# Working through a minibinder interface on a 3'-5' exonuclease

The starting design is a 66-residue helical minibinder against a 3'-5' exonuclease from Haploplasma modicum.

Target sequence: MFKHEEILVFDFETTGLSATNDQILEIGAAKYKKVNGNFQLVDELSLILNTDNPISEKITEITGITPQMQEKHGVSQNEGFNRLDSLINKDTLLIAYNIQFDLGFLLNFYYNNYDKNFKLENDILDIMAIYKDRHKFPHRLESGVLKYQINFPNTHRALDDVKATYALLLAMKEEKNNIEKYVNVIGFNKKYGVSGPKLDKVRYVAQYGGFGEIDKL

Starting design: DEEEDLYLLRDVFENYRTPMSLEEIENIKKDVEDVLKKYDLSEEDKAMLYKLYGELVYRQSVILGN

The predicted pose of the binder on its target:
């Protein structure tokens, strides 16, 4: 599958879209380690984080996280950071769906809790880049779950989305075994540009949907 | 053409989840207006573009502190 010895699939629920002005509200992560050539689940993380501002009804509607859940289960931003960082080694392949979004929040998490000069050296994989090359709009995770008949709850809770993302990756690998070509590849909107942080090791590819752009490189 | 113009805005609506400047927001709003005026769109595509437009207005209000 991949040359990496470890992968981390992760997902953030947030109080908004701005990595610098909004906060991570929930962390979902699943860590897999290669054992005899196959990735095996070795750890999971599901955390609700405390935030500076109260959770609005709109955020609860989007995330499924109520102020009561946050009051009961919330941990500090710094504790959430330490827990997530403990799962990441320099050789860990970082995986998400629409990873540009999560990378913005991840880099800001390191900026606020570790080092303002932090540089992410890990390889990344955006599951959406694979899905966009194979299928026409829409390209949300829910569309992929439906397309490949994946039986996971669509609760929008972070760990559930992490599990769905991994299942989608495996289904796409079974369909066409070219998923390693997408390591360090991020798709972008030709007119409106790259939608997240720019990383030196990443190849940016304009994608529309269903045109196999990776095979044209 | 219509298919490309619609895809570009559909992709913004679905996946463009980074902060935008006031100028970027105004440019996308104008593009939405232009596409709505230029093409005879399905009701589904019009509804999506109206929702995108509303979200852009909301993002402007957040930036302006209103």
């Amino acid at each position: 599958m991949f040359k990496h010895e470890e992968i981390l699939v992760f997902d953030f629920e947030t109080t908004g879209l701005s990595a610098t002005n909004d906060q991570i509200l929930e962390i979902g992560a699943a860590k897999y380690k290669k054992v005899n050539g196959n990735f095996q689940l070795v750890d999971e993380l599901s955390l609700i984080l405390n935030t500076d501002n109260p959770i609005s009804e709109k955020i609860t509607e989007i995330t499924g996280i109520t102020p009561q859940m946050q009051e009961k289960h919330g941990v500090s931003q710094n504790e959430g950071f330490n827990r997530l960082d403990s799962l990441i080694n320099k050789d860990t392949l970082l995986i998400a769906y629409n990873i540009q979004f999560d990378l913005g929040f991840l880099l800001n998490f390191y900026y606020n809790n570790y080092d303002k000069n932090f540089k992410l050296e890990n390889d990344i994989l955006d599951i959406m880049a694979i899905y966009k090359d194979r299928h026409k709009f829409p390209h949300r995770l829910e569309s992929g779950v439906l397309k490949y008949q994946i039986n996971f709850p669509n609760t929008h809770r972070a760990l559930d989305d992490v599990k769905a993302t991994y299942a989608l990756l495996l289904a796409m690998k079974e369909e066409k075994n070219n998923i390693e070509k997408y390591v360090n590849v991020i798709g972008f909107n030709k007119k409106y540009g790259v939608s997240g942080p720019k990383l030196d090791k990443v190849r940016y590819v304009a994608q529309y949907g269903g045109f196999g752009e990776i095979d044209k490189l | 053409d219509e298919e490309e113009d619609l895809y570009l805005l559909r992709d913004v609506f679905e996946n463009y989840r980074t902060p935008m400047s006031l100028e970027e927001i105004e440019n996308i709003k104008k593009d939405v207006e232009d596409v709505l005026k230029k093409y005879d769109l399905s009701e589904e595509d019009k509804a999506m573009l109206y929702k995108l437009y509303g979200e852009l207005v909301y993002r402007q209000s957040v930036i302006l502190g209103n």

The binder's first helix lies across the target's Lys132, the Phe137–Arg140 loop, Asn189 and Tyr208. The following binder loop reaches target Leu17, Phe101 and Ser195, while the second helix meets target Lys191 and Tyr192.

All structures and binding outcomes here are computed, not measured. Each trial changes the binder and is compared with the working design, the best so far.

## Trial 1: Asp31Asn

Asp31, in the second helix, forms a salt bridge with target Lys191 and a hydrogen bond with Tyr192. Is Asp31Asn a good or bad idea for binding?

Prediction: Bad; binding drops sharply, and no reliable pose emerges. Asparagine has nearly the same shape but no charge, suggesting that the salt bridge matters. The starting design remains the working design.

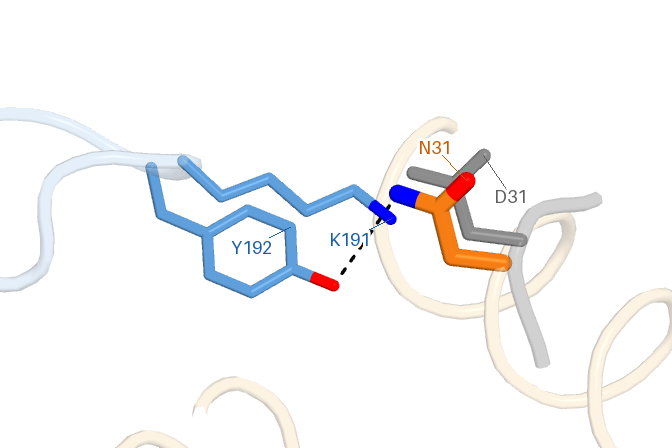
Asp31Asn beside Lys191 and Tyr192, with the old side chain gray, the new one orange and target residues blue. Dashes in these pictures mark polar contacts in a single prediction; a bond that most other predictions lack is treated as absent in the text.

## Trial 2: Asp31Gln and Arg59Ile

Asp31 pairs with target Lys191, while Arg59, in the third helix, only grazes target Leu17. Is there any binding penalty from Asp31Gln with Arg59Ile?

Prediction: Yes, a heavy one, leaving the binder's placement uncertain. Losing the charge at 31 could again suffice, though Arg59Ile may contribute. Neither change is kept.

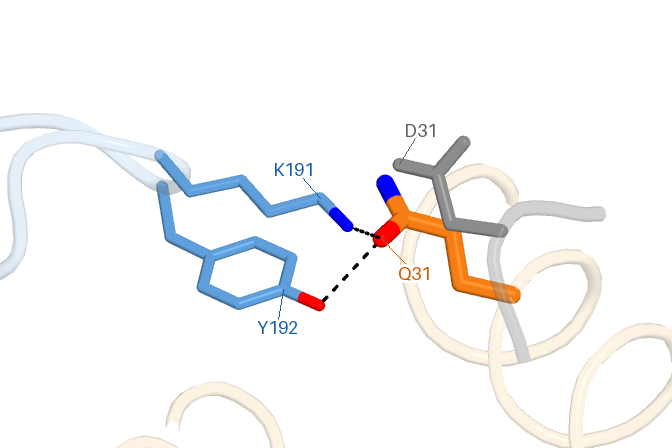
Asp31Gln with target Lys191 and Tyr192.

## Trial 3: Glu14Thr

Glu14, in the first helix, nestles against the target's Phe137–Arg140 loop, hydrogen bonding to the backbone of His139 and Arg140 and forming a salt bridge with Arg140. Does Glu14Thr improve binding?

Prediction: No, it makes binding far worse, with no dependable pose. Short, neutral threonine probably cannot replace a carboxylate that engages both backbone and arginine. Glu14 stays.

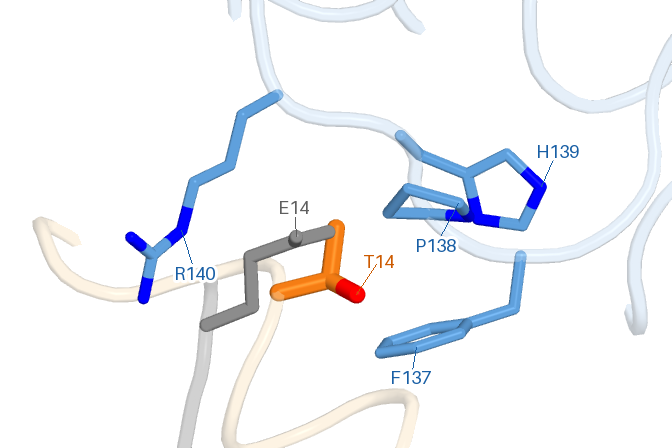
Glu14Thr beside target Phe137, Pro138, His139 and Arg140.

## Trial 4: Asp11Phe

Asp11, in the first helix, makes a salt bridge with target Lys132 and a hydrogen bond with Asn189. Would Asp11Phe compromise the binder's hold?

Prediction: Yes, severely; the model cannot place the binder with confidence. A bulky, nonpolar ring can make neither interaction, which likely explains the loss. The change is discarded.

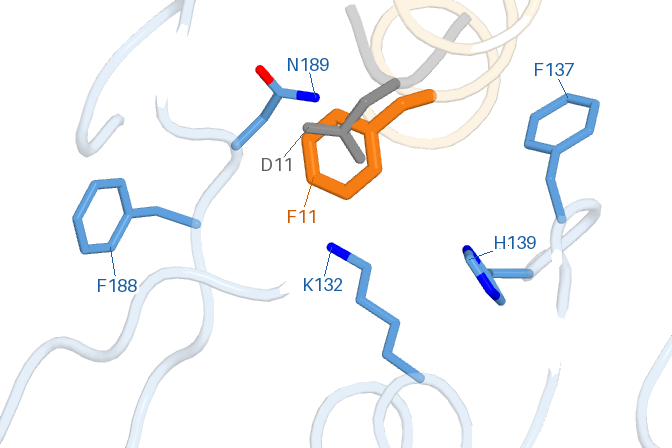
Asp11Phe among target Lys132, Phe137, His139, Phe188 and Asn189.

## Trial 5: Glu14Ser and Tyr16Trp

Glu14 holds the target's Arg140 loop. Tyr16, in the binder's loop, rests on target Tyr192 and Ser195 and hydrogen bonds to Tyr192's backbone. Imagine a version with Glu14Ser and Tyr16Trp: how would its affinity compare?

Prediction: Much lower, without a credible pose. Serine, like threonine, lacks glutamate's reach and charge, so tryptophan is not necessarily responsible. Both changes are dropped.

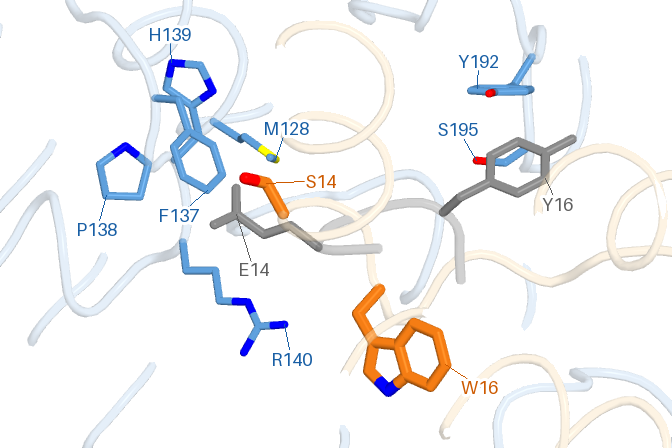
Glu14Ser and Tyr16Trp near the target's Phe137–Arg140 loop, Tyr192 and Ser195.

## Trial 6: Tyr7Ile and Asn15His

In the first helix, Tyr7 leans on target Tyr208 and hydrogen bonds to the backbone of Gln207 and Tyr208. Asn15 touches target Met128 and makes a backbone hydrogen bond to Asn98. True or false: Tyr7Ile with Asn15His strengthens binding.

Prediction: False; binding is essentially unchanged. Ile7 still meets Tyr208 and His15 still meets Met128, but the hydrogen bonds at both positions disappear. The retained packing, plus new contacts from binder Leu8 to Tyr208 and Tyr16 to Arg140, may compensate. The working design stands.

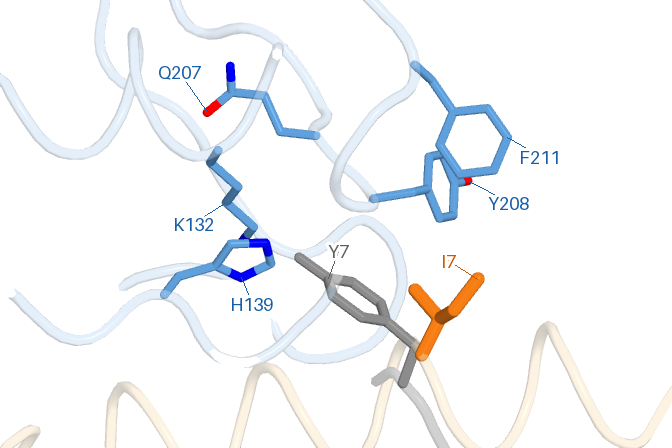
Tyr7Ile near target Gln207, Tyr208 and Phe211.

## Trial 7: Glu14Gln and Tyr16Phe

Glu14 pairs with target Arg140, and Tyr16 hydrogen bonds to the backbone of target Tyr192. Is Glu14Gln with Tyr16Phe a good or bad idea?

Prediction: Bad; binding falls steeply and the pose is unresolved. Glutamine keeps the length but loses the charge, while phenylalanine keeps the ring but loses the hydroxyl. Either loss could matter, and neither change is adopted.

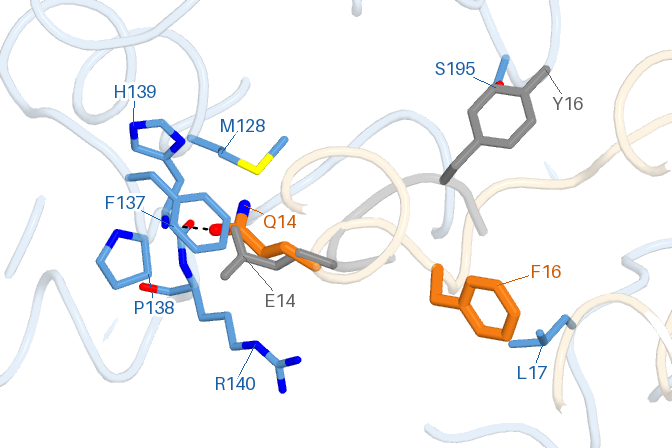
Glu14Gln and Tyr16Phe near target Met128, the Phe137–Arg140 loop and Ser195.

## Trial 8: Val12Ala and Asp31Glu

Val12, in the first helix, and Asp31 both contact target Tyr192, with Asp31 also bridging to Lys191. Do Val12Ala and Asp31Glu carry a binding penalty?

Prediction: Yes, a large one, and no trustworthy pose remains. The charge survives, so glutamate may be too long, alanine may leave a gap beside Tyr192, or both. The pair is rejected.

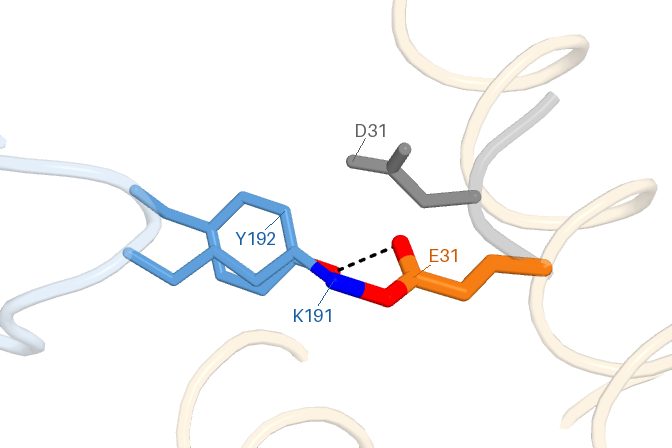
Asp31Glu alongside target Lys191 and Tyr192.

## Trial 9: Glu14Ile

Glu14 makes both packing and polar contacts with the target's Phe137–Arg140 loop. Does Glu14Ile improve binding?

Prediction: No, binding is far weaker, with no settled placement. Isoleucine offers only nonpolar surface. Every replacement tried here removes the carboxylate, making that the likely common cause. Glu14 is retained.

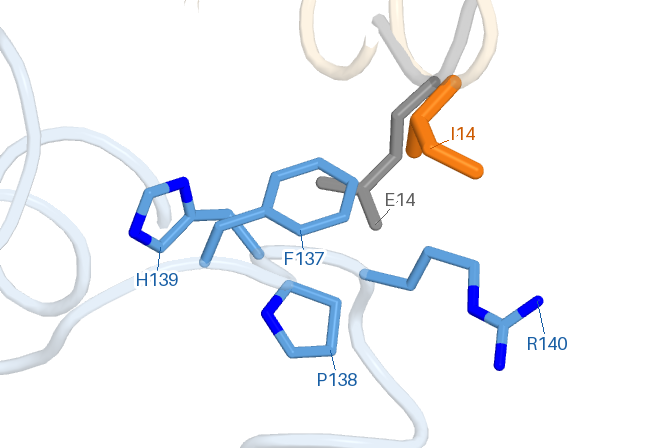
Glu14Ile against target Phe137, Pro138, His139 and Arg140.

## Trial 10: Leu8Met and Thr18Ser

Leu8, in the first helix, touches target Lys191 and makes a backbone hydrogen bond to Asn189. Thr18, in the loop, contacts target Ser195 and hydrogen bonds to its backbone. Would Leu8Met with Thr18Ser compromise the hold?

Prediction: Unlikely; the hold should tighten. Both positions keep their contacts, and Met8 also reaches Tyr192 and Tyr208. Its flexible chain may fit better between these rings, although the two changes cannot be separated. Both enter the working design.

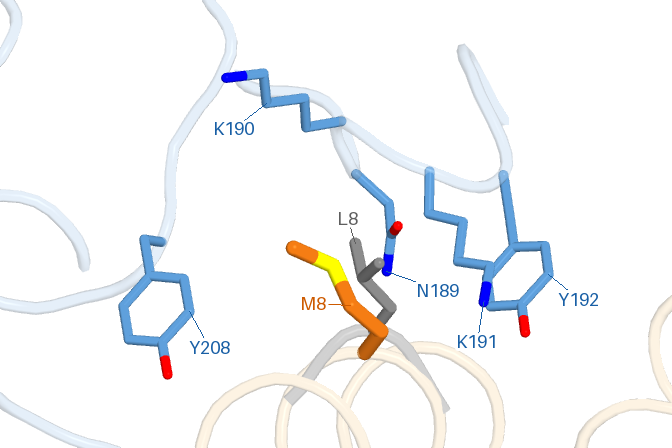
Leu8Met among target Asn189, Lys191, Tyr192 and Tyr208.

## Trial 11: Met8Asn

Met8 lies against target Lys191, Tyr192 and Tyr208. Imagine a version differing only by Met8Asn: how would its affinity compare?

Prediction: Comparable. Asn8 hydrogen bonds to Asn189 and touches Lys191 and Tyr192, but loses Tyr208, and binder Ser18 loses its hydrogen bond to Ser195. Polar contact may offset reduced packing, so a hydrophobic side chain seems optional here. Met8 stays.

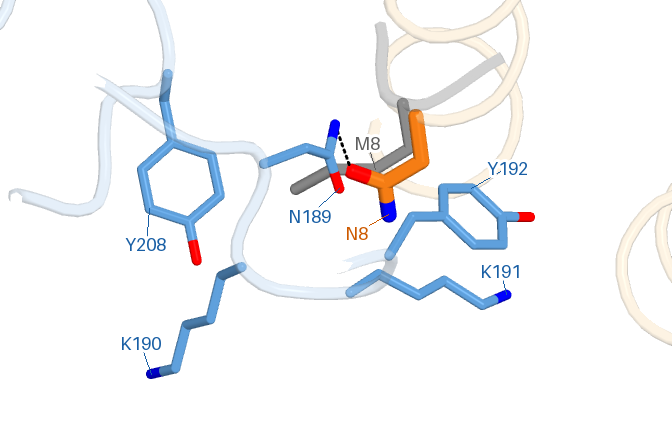
Met8Asn with target Asn189, Lys191, Tyr192 and Tyr208.

## Trial 12: Tyr7Ser and Asp11Asn

Tyr7 now rests on target Phe137 and Tyr208, with hydrogen bonds to the Gln207 and Tyr208 backbone. Asp11 engages target Lys132 and Asn189. True or false: Tyr7Ser with Asp11Asn strengthens binding.

Prediction: False; binding gets much weaker and the pose becomes unreliable. Serine gives up the bulk that isoleucine partly preserved, and asparagine, like phenylalanine, cannot form the salt bridge. Either could be responsible, and neither is kept.

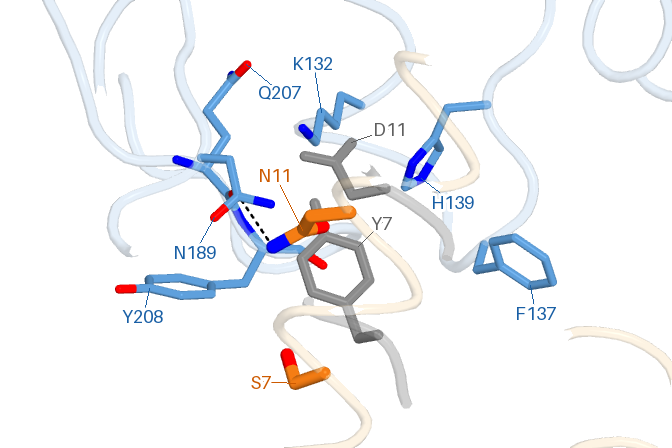
Tyr7Ser and Asp11Asn near target Lys132, Phe137, Asn189 and Tyr208.

## Trial 13: Glu24Gln

Glu24, in the second helix, has no consistent contact with the target. Is Glu24Gln a good or bad idea?

Prediction: Good; affinity rises. Gln24 hydrogen bonds to the backbone of target Tyr192 and Val194, plausibly because its amide can donate to carbonyls where a carboxylate cannot.

The pose also shifts. Binder Glu4 gains a hydrogen bond to Tyr208 and Asp5 a salt bridge with Lys191, while Tyr7, Asn15 and Tyr16 each lose a hydrogen bond, so the benefit may not be purely local. Gln24 joins the working design.

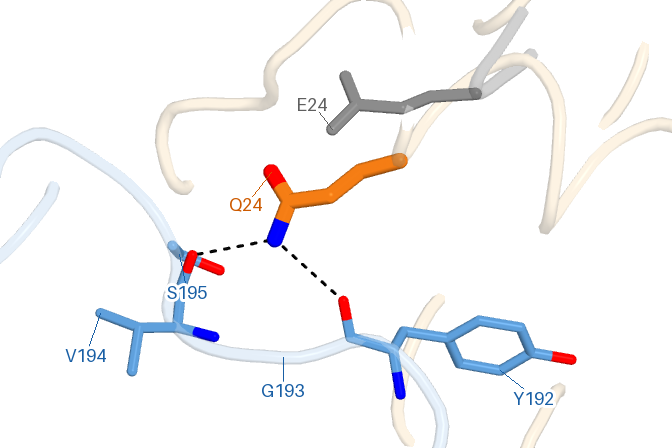
Glu24Gln beside target Tyr192, Gly193, Val194 and Ser195.

## Trial 14: Ser18Ala and Pro19Leu

In the shifted loop, Ser18 hydrogen bonds to target Asn98, and Pro19 sits against Gln100 and Gly196. Is there any binding penalty from Ser18Ala with Pro19Leu?

Prediction: None; binding improves. Ala18 touches Gln100, and Leu19 forms a hydrogen bond between its own backbone and Gly196's. Replacing proline frees a backbone NH and loosens the loop, which may help, though neither change is tested alone. Binder Asn15 also regains its bond to Asn98, and Tyr16 gains one to Asn189's backbone. Both changes are carried forward.

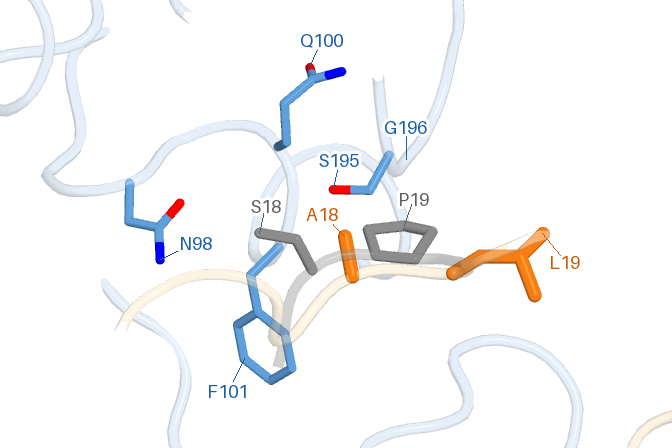
Ser18Ala and Pro19Leu near target Asn98, Gln100 and Gly196.

## Trial 15: Arg10Val

Arg10, in the first helix, lies against target Phe137. Does Arg10Val improve binding?

Prediction: No, it makes binding worse. Val10 still touches Phe137, but binder Glu14 loses its hydrogen bond to Arg140's backbone. Arginine's long side chain may cover the ring better and help position Glu14. Arg10 stays.

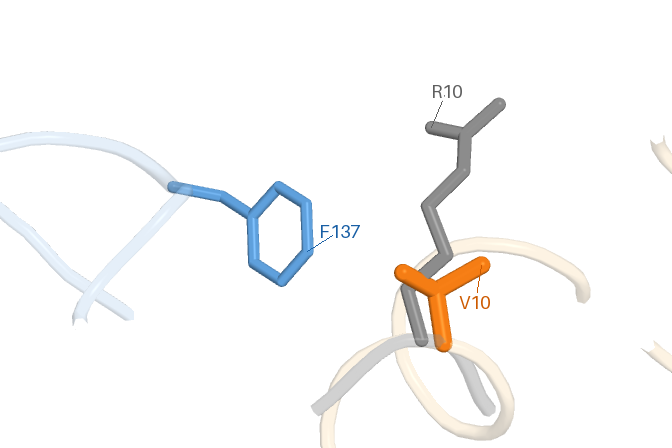
Arg10Val next to target Phe137.

## The final design

The best design comes from trial 14 and carries Leu8Met, Thr18Ala (by way of serine), Pro19Leu and Glu24Gln. It is predicted to bind far better than the start, with a confidently modelled interface.

Final sequence: DEEEDLYMLRDVFENYRALMSLEQIENIKKDVEDVLKKYDLSEEDKAMLYKLYGELVYRQSVILGN

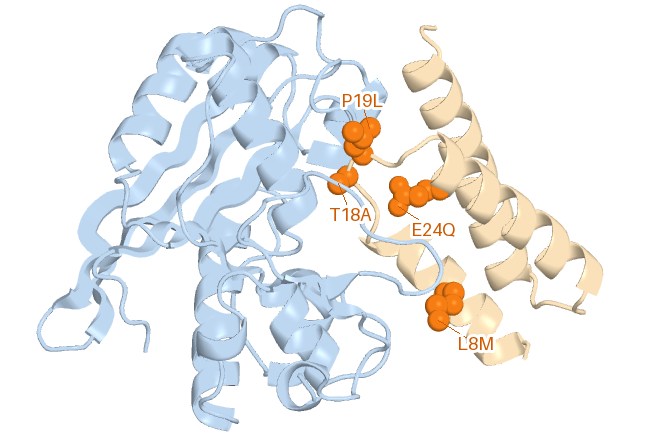
The final complex, with the target pale blue, the binder pale orange and side chains that differ from the start as orange spheres.

## What this target wants

The predictions favor three acidic anchors on the binder: Asp11 for target Lys132 and Asn189, Glu14 for the His139–Arg140 backbone, and Asp31 for Lys191 and Tyr192. Every variant altering one fares far worse, so avoid neutral replacements, and do not assume glutamate can substitute at 31.

They also favor an amide at binder position 24 and, as a pair, alanine at 18 with leucine at 19, letting the binder hydrogen bond along the target's Tyr192–Gly196 backbone. Arginine suits position 10 better than valine.

Binder Leu9, Val12 and Ile28 provide nonpolar packing around target Tyr192, and Tyr7 covers Phe137 and Tyr208. These and Tyr16 seem worth keeping, though none is changed alone. Position 8 appears more forgiving, accepting methionine or asparagine.